Q: What is the target?

A: It is a carrier domain-containing protein from Actinomycetes, possibly just one domain of it.

Q: The target sequence I have is: MNSVEELCTLIGSRITWGRGEDAGSLDADTPLLEMGLVDSLAIMEIVAALHKEAGVALPDTEIVAANFRSPRALWDAIENLSGEGRK

My starting design, a 90-residue minibinder, is: SRELEEAKEETEERVEELEEEFEEFREEYGEEVPEDDPDVQRFRKAVRFYREEPEEVEELSMWRMLARMLINFLIELLIRLYEKAAAALN

Structure prediction before any mutation:
Amino acid sequence: MNSVEELCTLIGSRITWGRGEDAGSLDADTPLLEMGLVDSLAIMEIVAALHKEAGVALPDTEIVAANFRSPRALWDAIENLSGEGRK
Amino acid sequence: SRELEEAKEETEERVEELEEEFEEFREEYGEEVPEDDPDVQRFRKAVRFYREEPEEVEELSMWRMLARMLINFLIELLIRLYEKAAAALN
């Protein structure tokens, strides 16, 4: 995972937009939880995709609502795990 | 590895058991909790996610974590569905 923009793409492909819009209008500060775009299933899909596509193994202690409130919040959690790592 | 394959088999058995319980619930309480109920749809979506995502997880610890999340989610949905059925019967 090389950028928060890549993370936004990954998240956007896993959420339910619910208003007939296609995924792809997501930015790093989109309030995912407040907008109701993310539920427990979406979180599971994102965690699996992070592992599959980016090699990020997010520990279960980091799978909390605060880290999924926006793409930036999740990005910050990922960077804290790896420091400078890409996996 | 053999441990990863065994864990994947255990997860499949658990999911099959929960699917059977879910279908029994649907047969018994389909009038009280209709097909368009959000939790019915979430259950079906979660199983579909599990079935359609190939087993690309190569690490035992990651697999165990994702499988635990999936199983707990399915169980919570079944509990909520039974609670909805009970409320609808009152």

What is the site like?

A: It is mostly helical. The target offers hydrophobic Leu41, Met44, Val47, Ala48 and Ile63, along with polar or charged residues such as Asp39, His51, Lys52 and Asp60. All structures and shifts in binding here are computed, not measured.

Q: I need a binder at least as good as the reference, meaning the best design so far. Does the p.Glu56Lys variant clear that bar?

A: Yes, it is predicted to roughly match the starting design, which stays the reference. That design cannot be placed reliably on the target, and the variant's Lys56, in helix 2, finds no lasting contact.

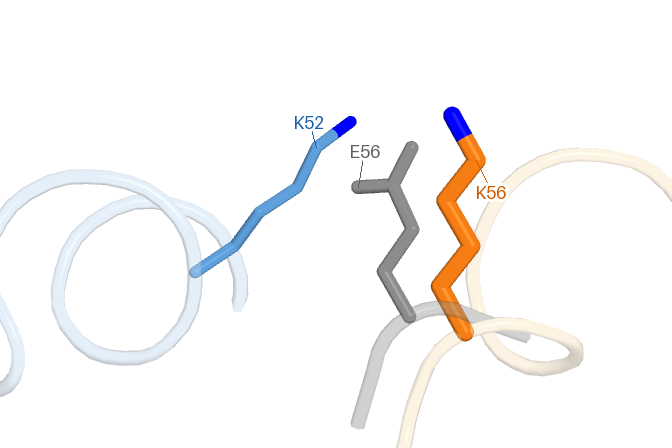
The p.Glu56Lys change with target Lys52, showing the old side chain in gray, the new in orange and the target in blue. Here and below, any dashes link polar atoms that lie close in one sampled model; the text goes by what most predictions agree on, which may be fewer bonds.

Q: In which direction do p.Met62Asn and p.Met69Val together push binding?

A: Downward, in the prediction, so neither is kept. Both remove a long hydrophobic side chain from binder helix 3, but neither design docks convincingly, so contacts cannot explain the drop.

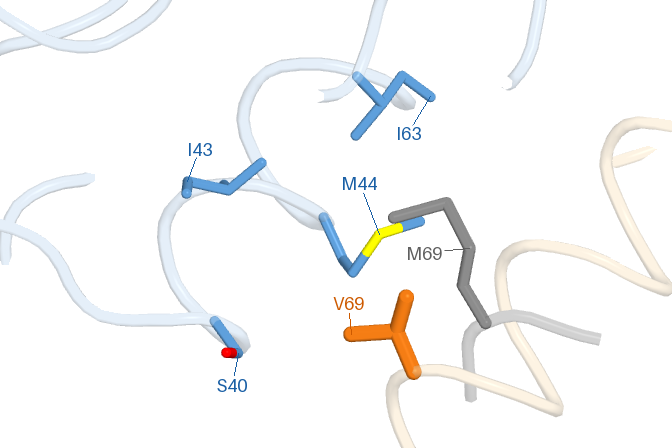
The p.Met69Val change with target Ser40, Ile43, Met44 and Ile63.

Q: Does p.Met69Arg favor binding or disfavor it?

A: It is predicted to favor it, and this variant becomes the reference. The binder now has a defined placement. Its Arg69 lies against target Met44 and Ile63, hydrogen-bonds to the backbone of Asp60 and Ile63, and forms a salt bridge with Asp60. Arginine probably suits this spot because its long stem covers hydrophobic surface while its charged tip reaches oxygen atoms.

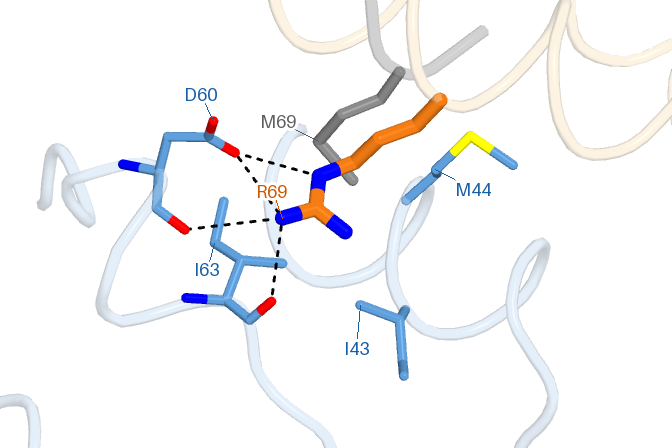
The p.Met69Arg change with target Ile43, Met44, Asp60 and Ile63.

Q: Is p.Lys45Leu with p.Met65Trp good or bad news for binding?

A: Very bad news, by prediction, and both are dropped. In the reference, binder Lys45 in helix 2 hydrogen-bonds to target Thr16 and touches Leu41, while binder Met65 in helix 3 rests on target Asp60 and Ile63. The variant loses its reliable placement. Tryptophan may be too bulky, but the two effects cannot be separated.

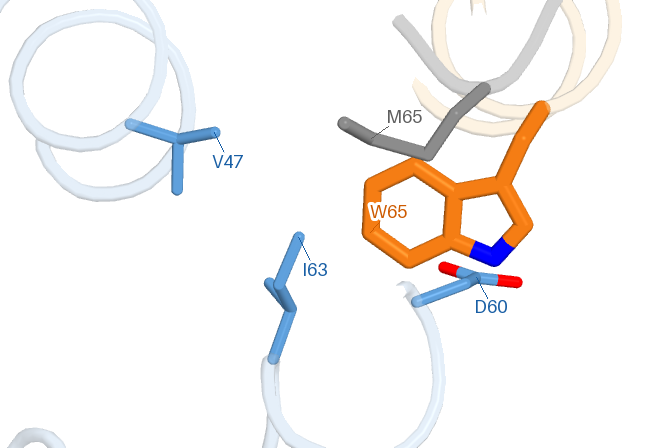
The p.Met65Trp change, overlaid on the earlier design's pose, with target Val47, Asp60 and Ile63.

Q: Suppose I introduce p.Val57Thr and p.Met65Ile. What happens to binding?

A: Predicted binding increases, and both are carried forward. Binder position 57, in a loop, has no stable contact before or after. Binder Ile65 still meets target Asp60 but no longer Ile63. Elsewhere, binder Glu59 gains a hydrogen bond to target His51, and binder Leu66 meets target Ala48. The binder may be settling better, through either change or both.

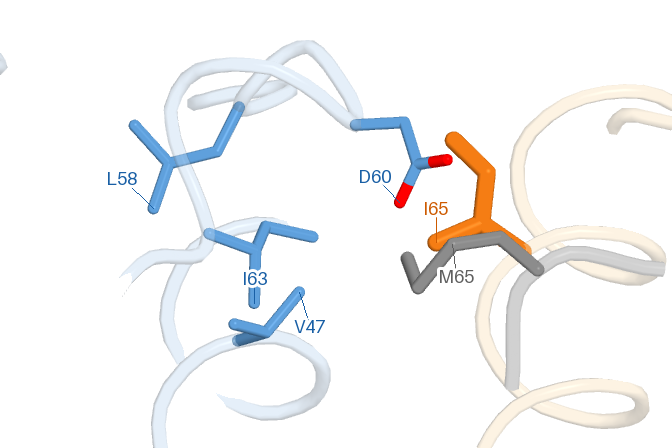
The p.Met65Ile change with target Val47, Leu58, Asp60 and Ile63.

Q: Imagine a variant differing from the reference only by p.Glu56Asp and p.Ile65Glu. How would its affinity compare?

A: Its expected affinity is far lower, so the reference stands. Binder Glu56 lies against target Lys52 in the reference, and binder Ile65 against target Asp60, but the variant has no dependable binding mode. A glutamate beside that aspartate plausibly causes charge repulsion, though shortening binder residue 56 may also matter.

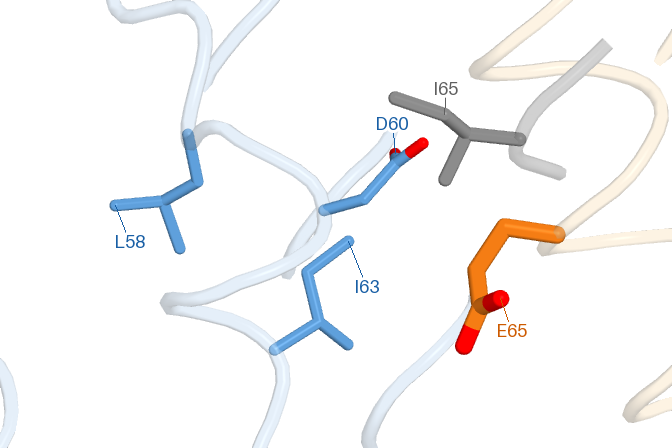
The p.Ile65Glu change with target Leu58, Asp60 and Ile63.

Q: Is the p.Asn90Gln variant at least as good as the reference?

A: Yes, it is modelled as about equal, and the reference stays. This is the binder's last residue, and neither amide side chain holds on to the target.

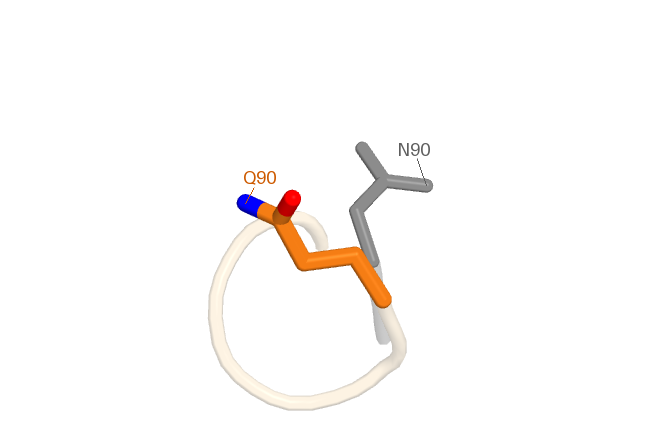
The p.Asn90Gln change, with no target residue near enough to draw.

Q: Which way do p.Ile65Met and p.Arg69Met push binding?

A: Downward, as computed, so neither is kept. Binder Met65 touches target Leu58, Asp60 and Ile63. Binder Met69 touches target Ile43, Met44 and Ile63, but cannot supply arginine's salt bridge or backbone hydrogen bonds. Binder Glu59, Met62 and Phe73 also lose their respective contacts with target His51, Val47 and Met44. Hydrophobic packing seems a poor substitute for the polar anchor, although both changes may contribute.

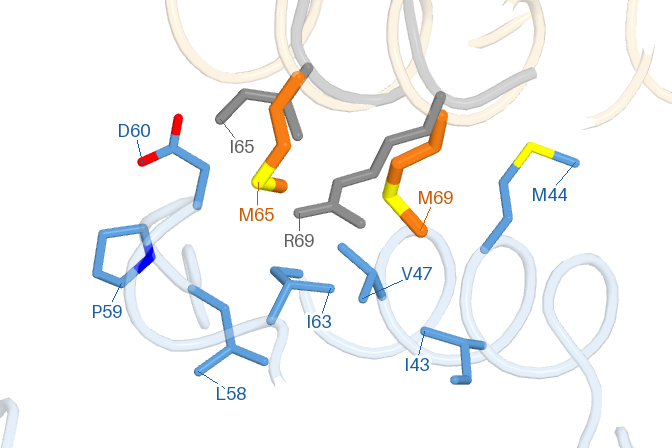
The p.Arg69Met and p.Ile65Met changes with target residues including Met44, Leu58, Asp60 and Ile63.

Q: Does p.Met62Ser favor binding or disfavor it?

A: It strongly disfavors predicted binding and is dropped. Binder Met62 nestles against target Val47, His51 and Ala57, whereas the serine variant cannot be placed with confidence. A small polar side chain probably leaves that patch uncovered.

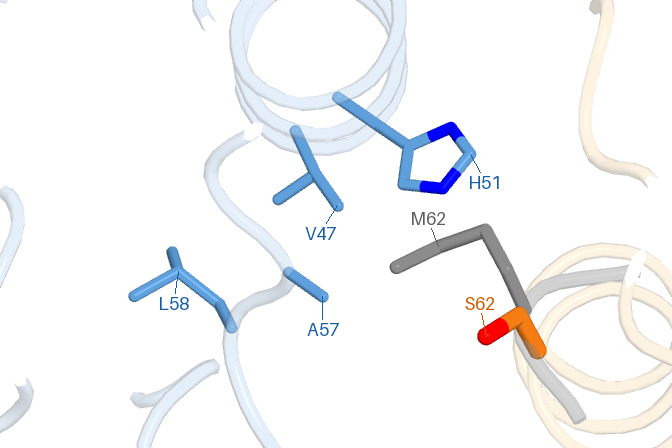
The p.Met62Ser change, overlaid on the earlier design's pose, with target Val47, His51, Ala57 and Leu58.

Q: Is p.Pro54Arg good or bad news for binding?

A: Good news, by prediction, and it joins the reference. Binder Pro54, in helix 2, only grazes target Lys52, and the arginine has no steady partner. However, binder Phe49 and Glu53 now reach target Ala48. The benefit may be indirect: proline constrains the backbone, and replacing it could let the helix sit better.

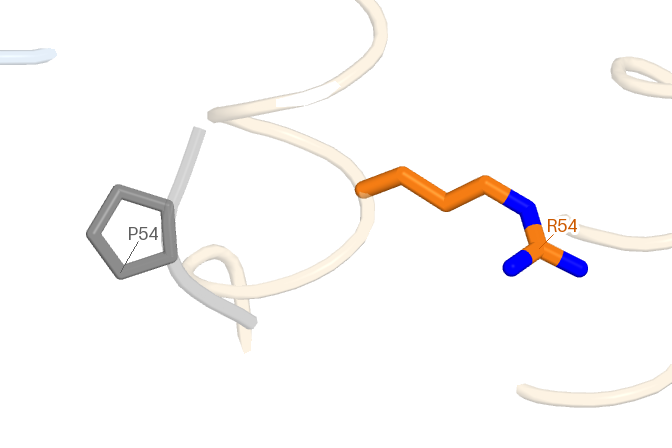
The p.Pro54Arg change, with the old binder overlaid on the new pose and no target residue near enough to draw.

Q: If I introduce p.Met62Leu, what happens to binding?

A: Predicted binding stays about level, and the reference is unchanged. Of methionine's target partners, Val47, His51 and Ala57, leucine keeps only His51, and binder Glu53 and Leu66 let go of target Ala48. Unlike serine, leucine apparently provides enough hydrophobic bulk.

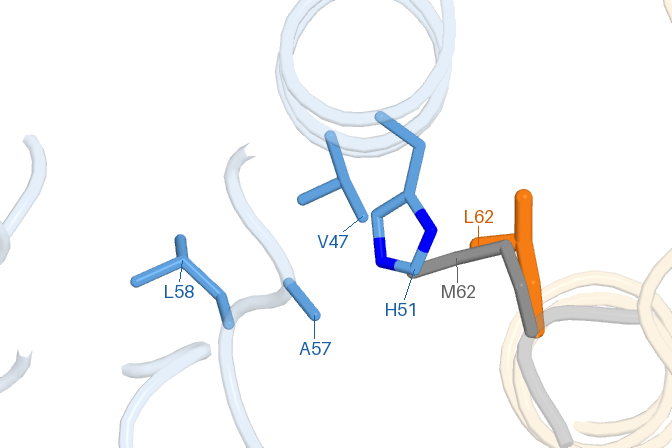
The p.Met62Leu change with target Val47, His51, Ala57 and Leu58.

Q: Picture the reference with only p.Lys45Glu added. How would its affinity compare?

A: Its computed affinity is higher, making it the new reference. Binder Lys45 rests on target Leu41, which Glu45 merely brushes. Binder Arg42 now packs against that leucine, while binder Glu53 and Leu66 lose contact with target Ala48. Glutamate might help position Arg42, one helical turn away, but the contacts do not clearly explain the gain.

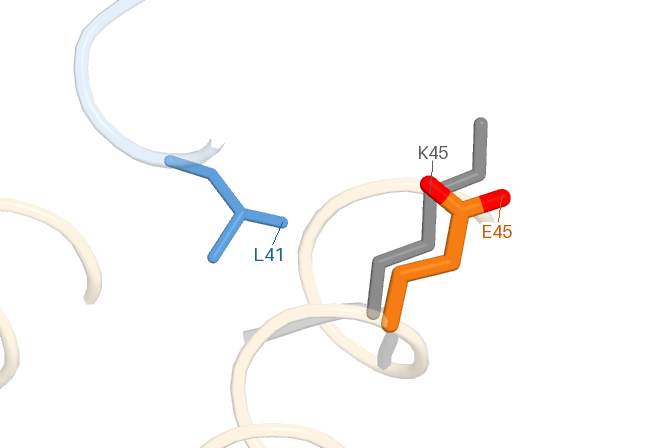
The p.Lys45Glu change with target Leu41.

Q: Does a variant with p.Tyr50Leu and p.Met62Leu at least match the reference?

A: Yes, it is predicted to surpass it, and both are carried forward. Binder position 50, in helix 2, has no persistent contact either way, and binder Leu62 again keeps only target His51. Binder Leu70 gains target Leu41, and binder Phe73 trades target Met44 for Asp39. Binder Phe49 loses target Ala48, and binder Leu66 loses target Val47. Since p.Met62Leu alone is neutral in an earlier reference, this repacking may owe its benefit to position 50 or to the combination.

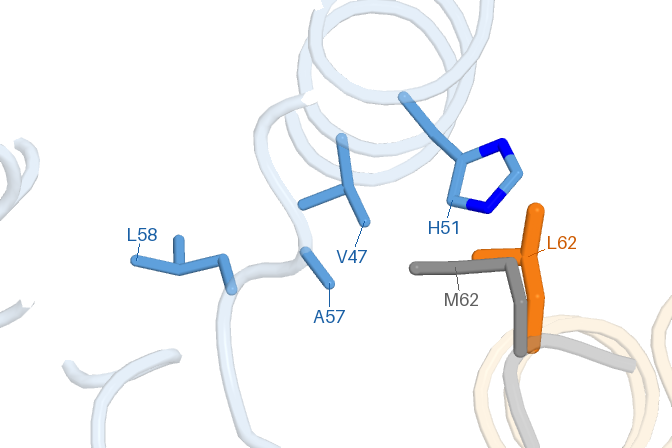
The p.Met62Leu change with target Val47, His51, Ala57 and Leu58.

Q: In which direction do p.Glu6Arg and p.Ile75Glu push binding?

A: Nowhere much, in the prediction, so neither is kept. Binder positions 6, in helix 1, and 75, in helix 3, make no sustained target contact before or after.

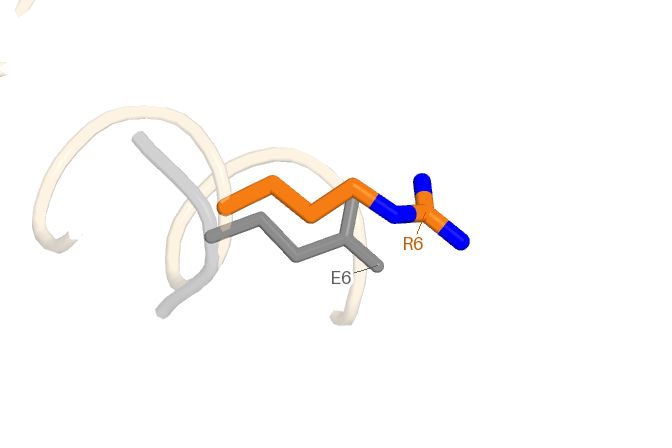
The p.Glu6Arg change, with no target residue near enough to draw.

Q: Do p.Arg69Lys and p.Phe73Tyr together favor binding or disfavor it?

A: They heavily disfavor modelled binding, and the reference stands. Binder Lys69 keeps the packing on target Met44 and Ile63 and the salt bridge to Asp60, but lacks the backbone hydrogen bonds. Further along helix 3, binder Phe73 covers target Asp39, Ser40 and Leu41, whereas tyrosine meets Ser40 and Met44. Binder Arg42, Ala46 and Leu70 all lose target Leu41 too. Lysine's simpler tip, tyrosine's added hydroxyl or both could be responsible.

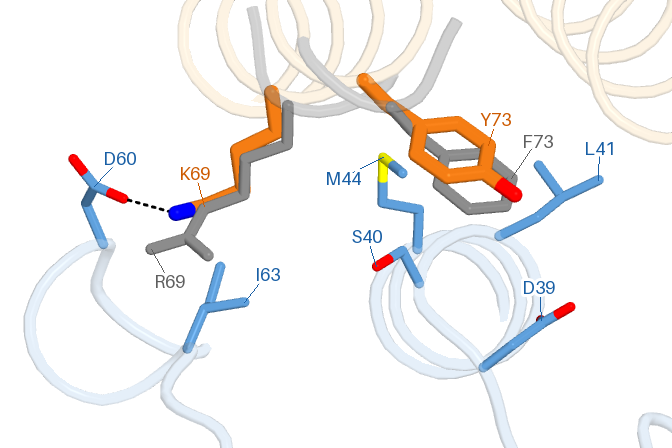
The p.Arg69Lys and p.Phe73Tyr changes with target Asp39, Ser40, Leu41, Met44, Asp60 and Ile63.

Q: Is p.Glu59Asp good or bad news for binding?

A: Neither, by prediction, so the reference keeps Glu59. From this binder loop position, both acids hydrogen-bond to target His51, and aspartate also leans against it. Preserving that bond probably makes the shorter side chain acceptable.

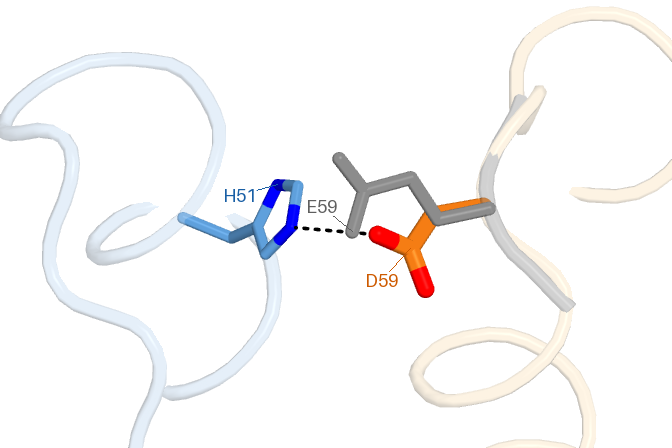
The p.Glu59Asp change with target His51.

Q: Suppose I introduce p.Ile75Glu alone. What happens to binding?

A: It is expected to stay put, and the change is not kept. Neither side chain at binder position 75 engages the target steadily, which may be why the added charge matters little.

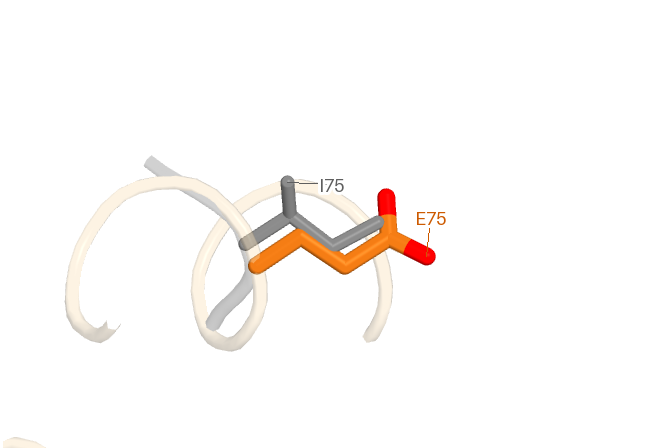
The p.Ile75Glu change, with no target residue near enough to draw.

Q: Which design is best overall?

A: The one carrying p.Lys45Glu, p.Tyr50Leu, p.Pro54Arg, p.Val57Thr, p.Met62Leu, p.Met65Ile and p.Met69Arg. It is predicted to bind far better than the start, with a confidently modelled interface.

Its sequence is: SRELEEAKEETEERVEELEEEFEEFREEYGEEVPEDDPDVQRFREAVRFLREEREETEELSLWRILARRLINFLIELLIRLYEKAAAALN

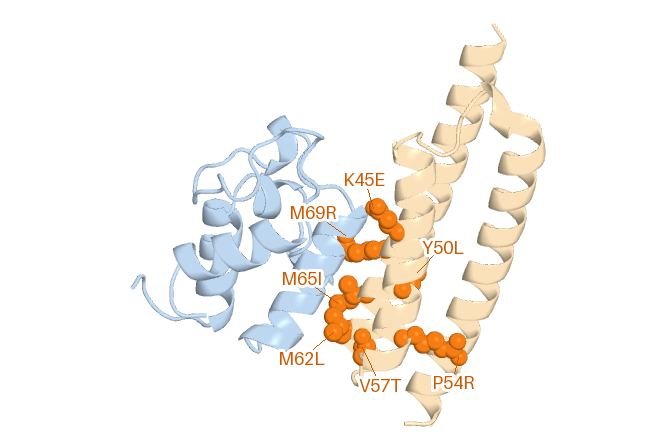
The whole final complex, with the target pale blue, the binder pale orange and side chains that differ from the start as orange spheres.

Q: What does this target want from a binder?

A: The predictions most clearly favor arginine at binder position 69, combining packing on target Met44 and Ile63 with backbone hydrogen bonds and a salt bridge to Asp60. Binder Arg68 pairs with the same aspartate, and Ile65 gives it an uncharged, medium-sized neighbor. Binder position 62 does best with a sizeable hydrophobic residue, methionine or leucine, against target His51.

Binder Ala46, Phe49, Leu66, Leu70 and Phe73 form a nonpolar cover over target Leu41 and Met44. Around it, binder Arg42, Glu56 and Glu59 make polar links to target Asp39, Lys52 and His51 respectively, and either acid serves at 59. Positions without direct contact can matter too, as replacing binder Pro54 suggests.

The predictions argue against a small polar residue at binder position 62 and against giving up Arg69. Tryptophan or glutamate at 65 and tyrosine at 73 also look risky, though each appears only alongside another change.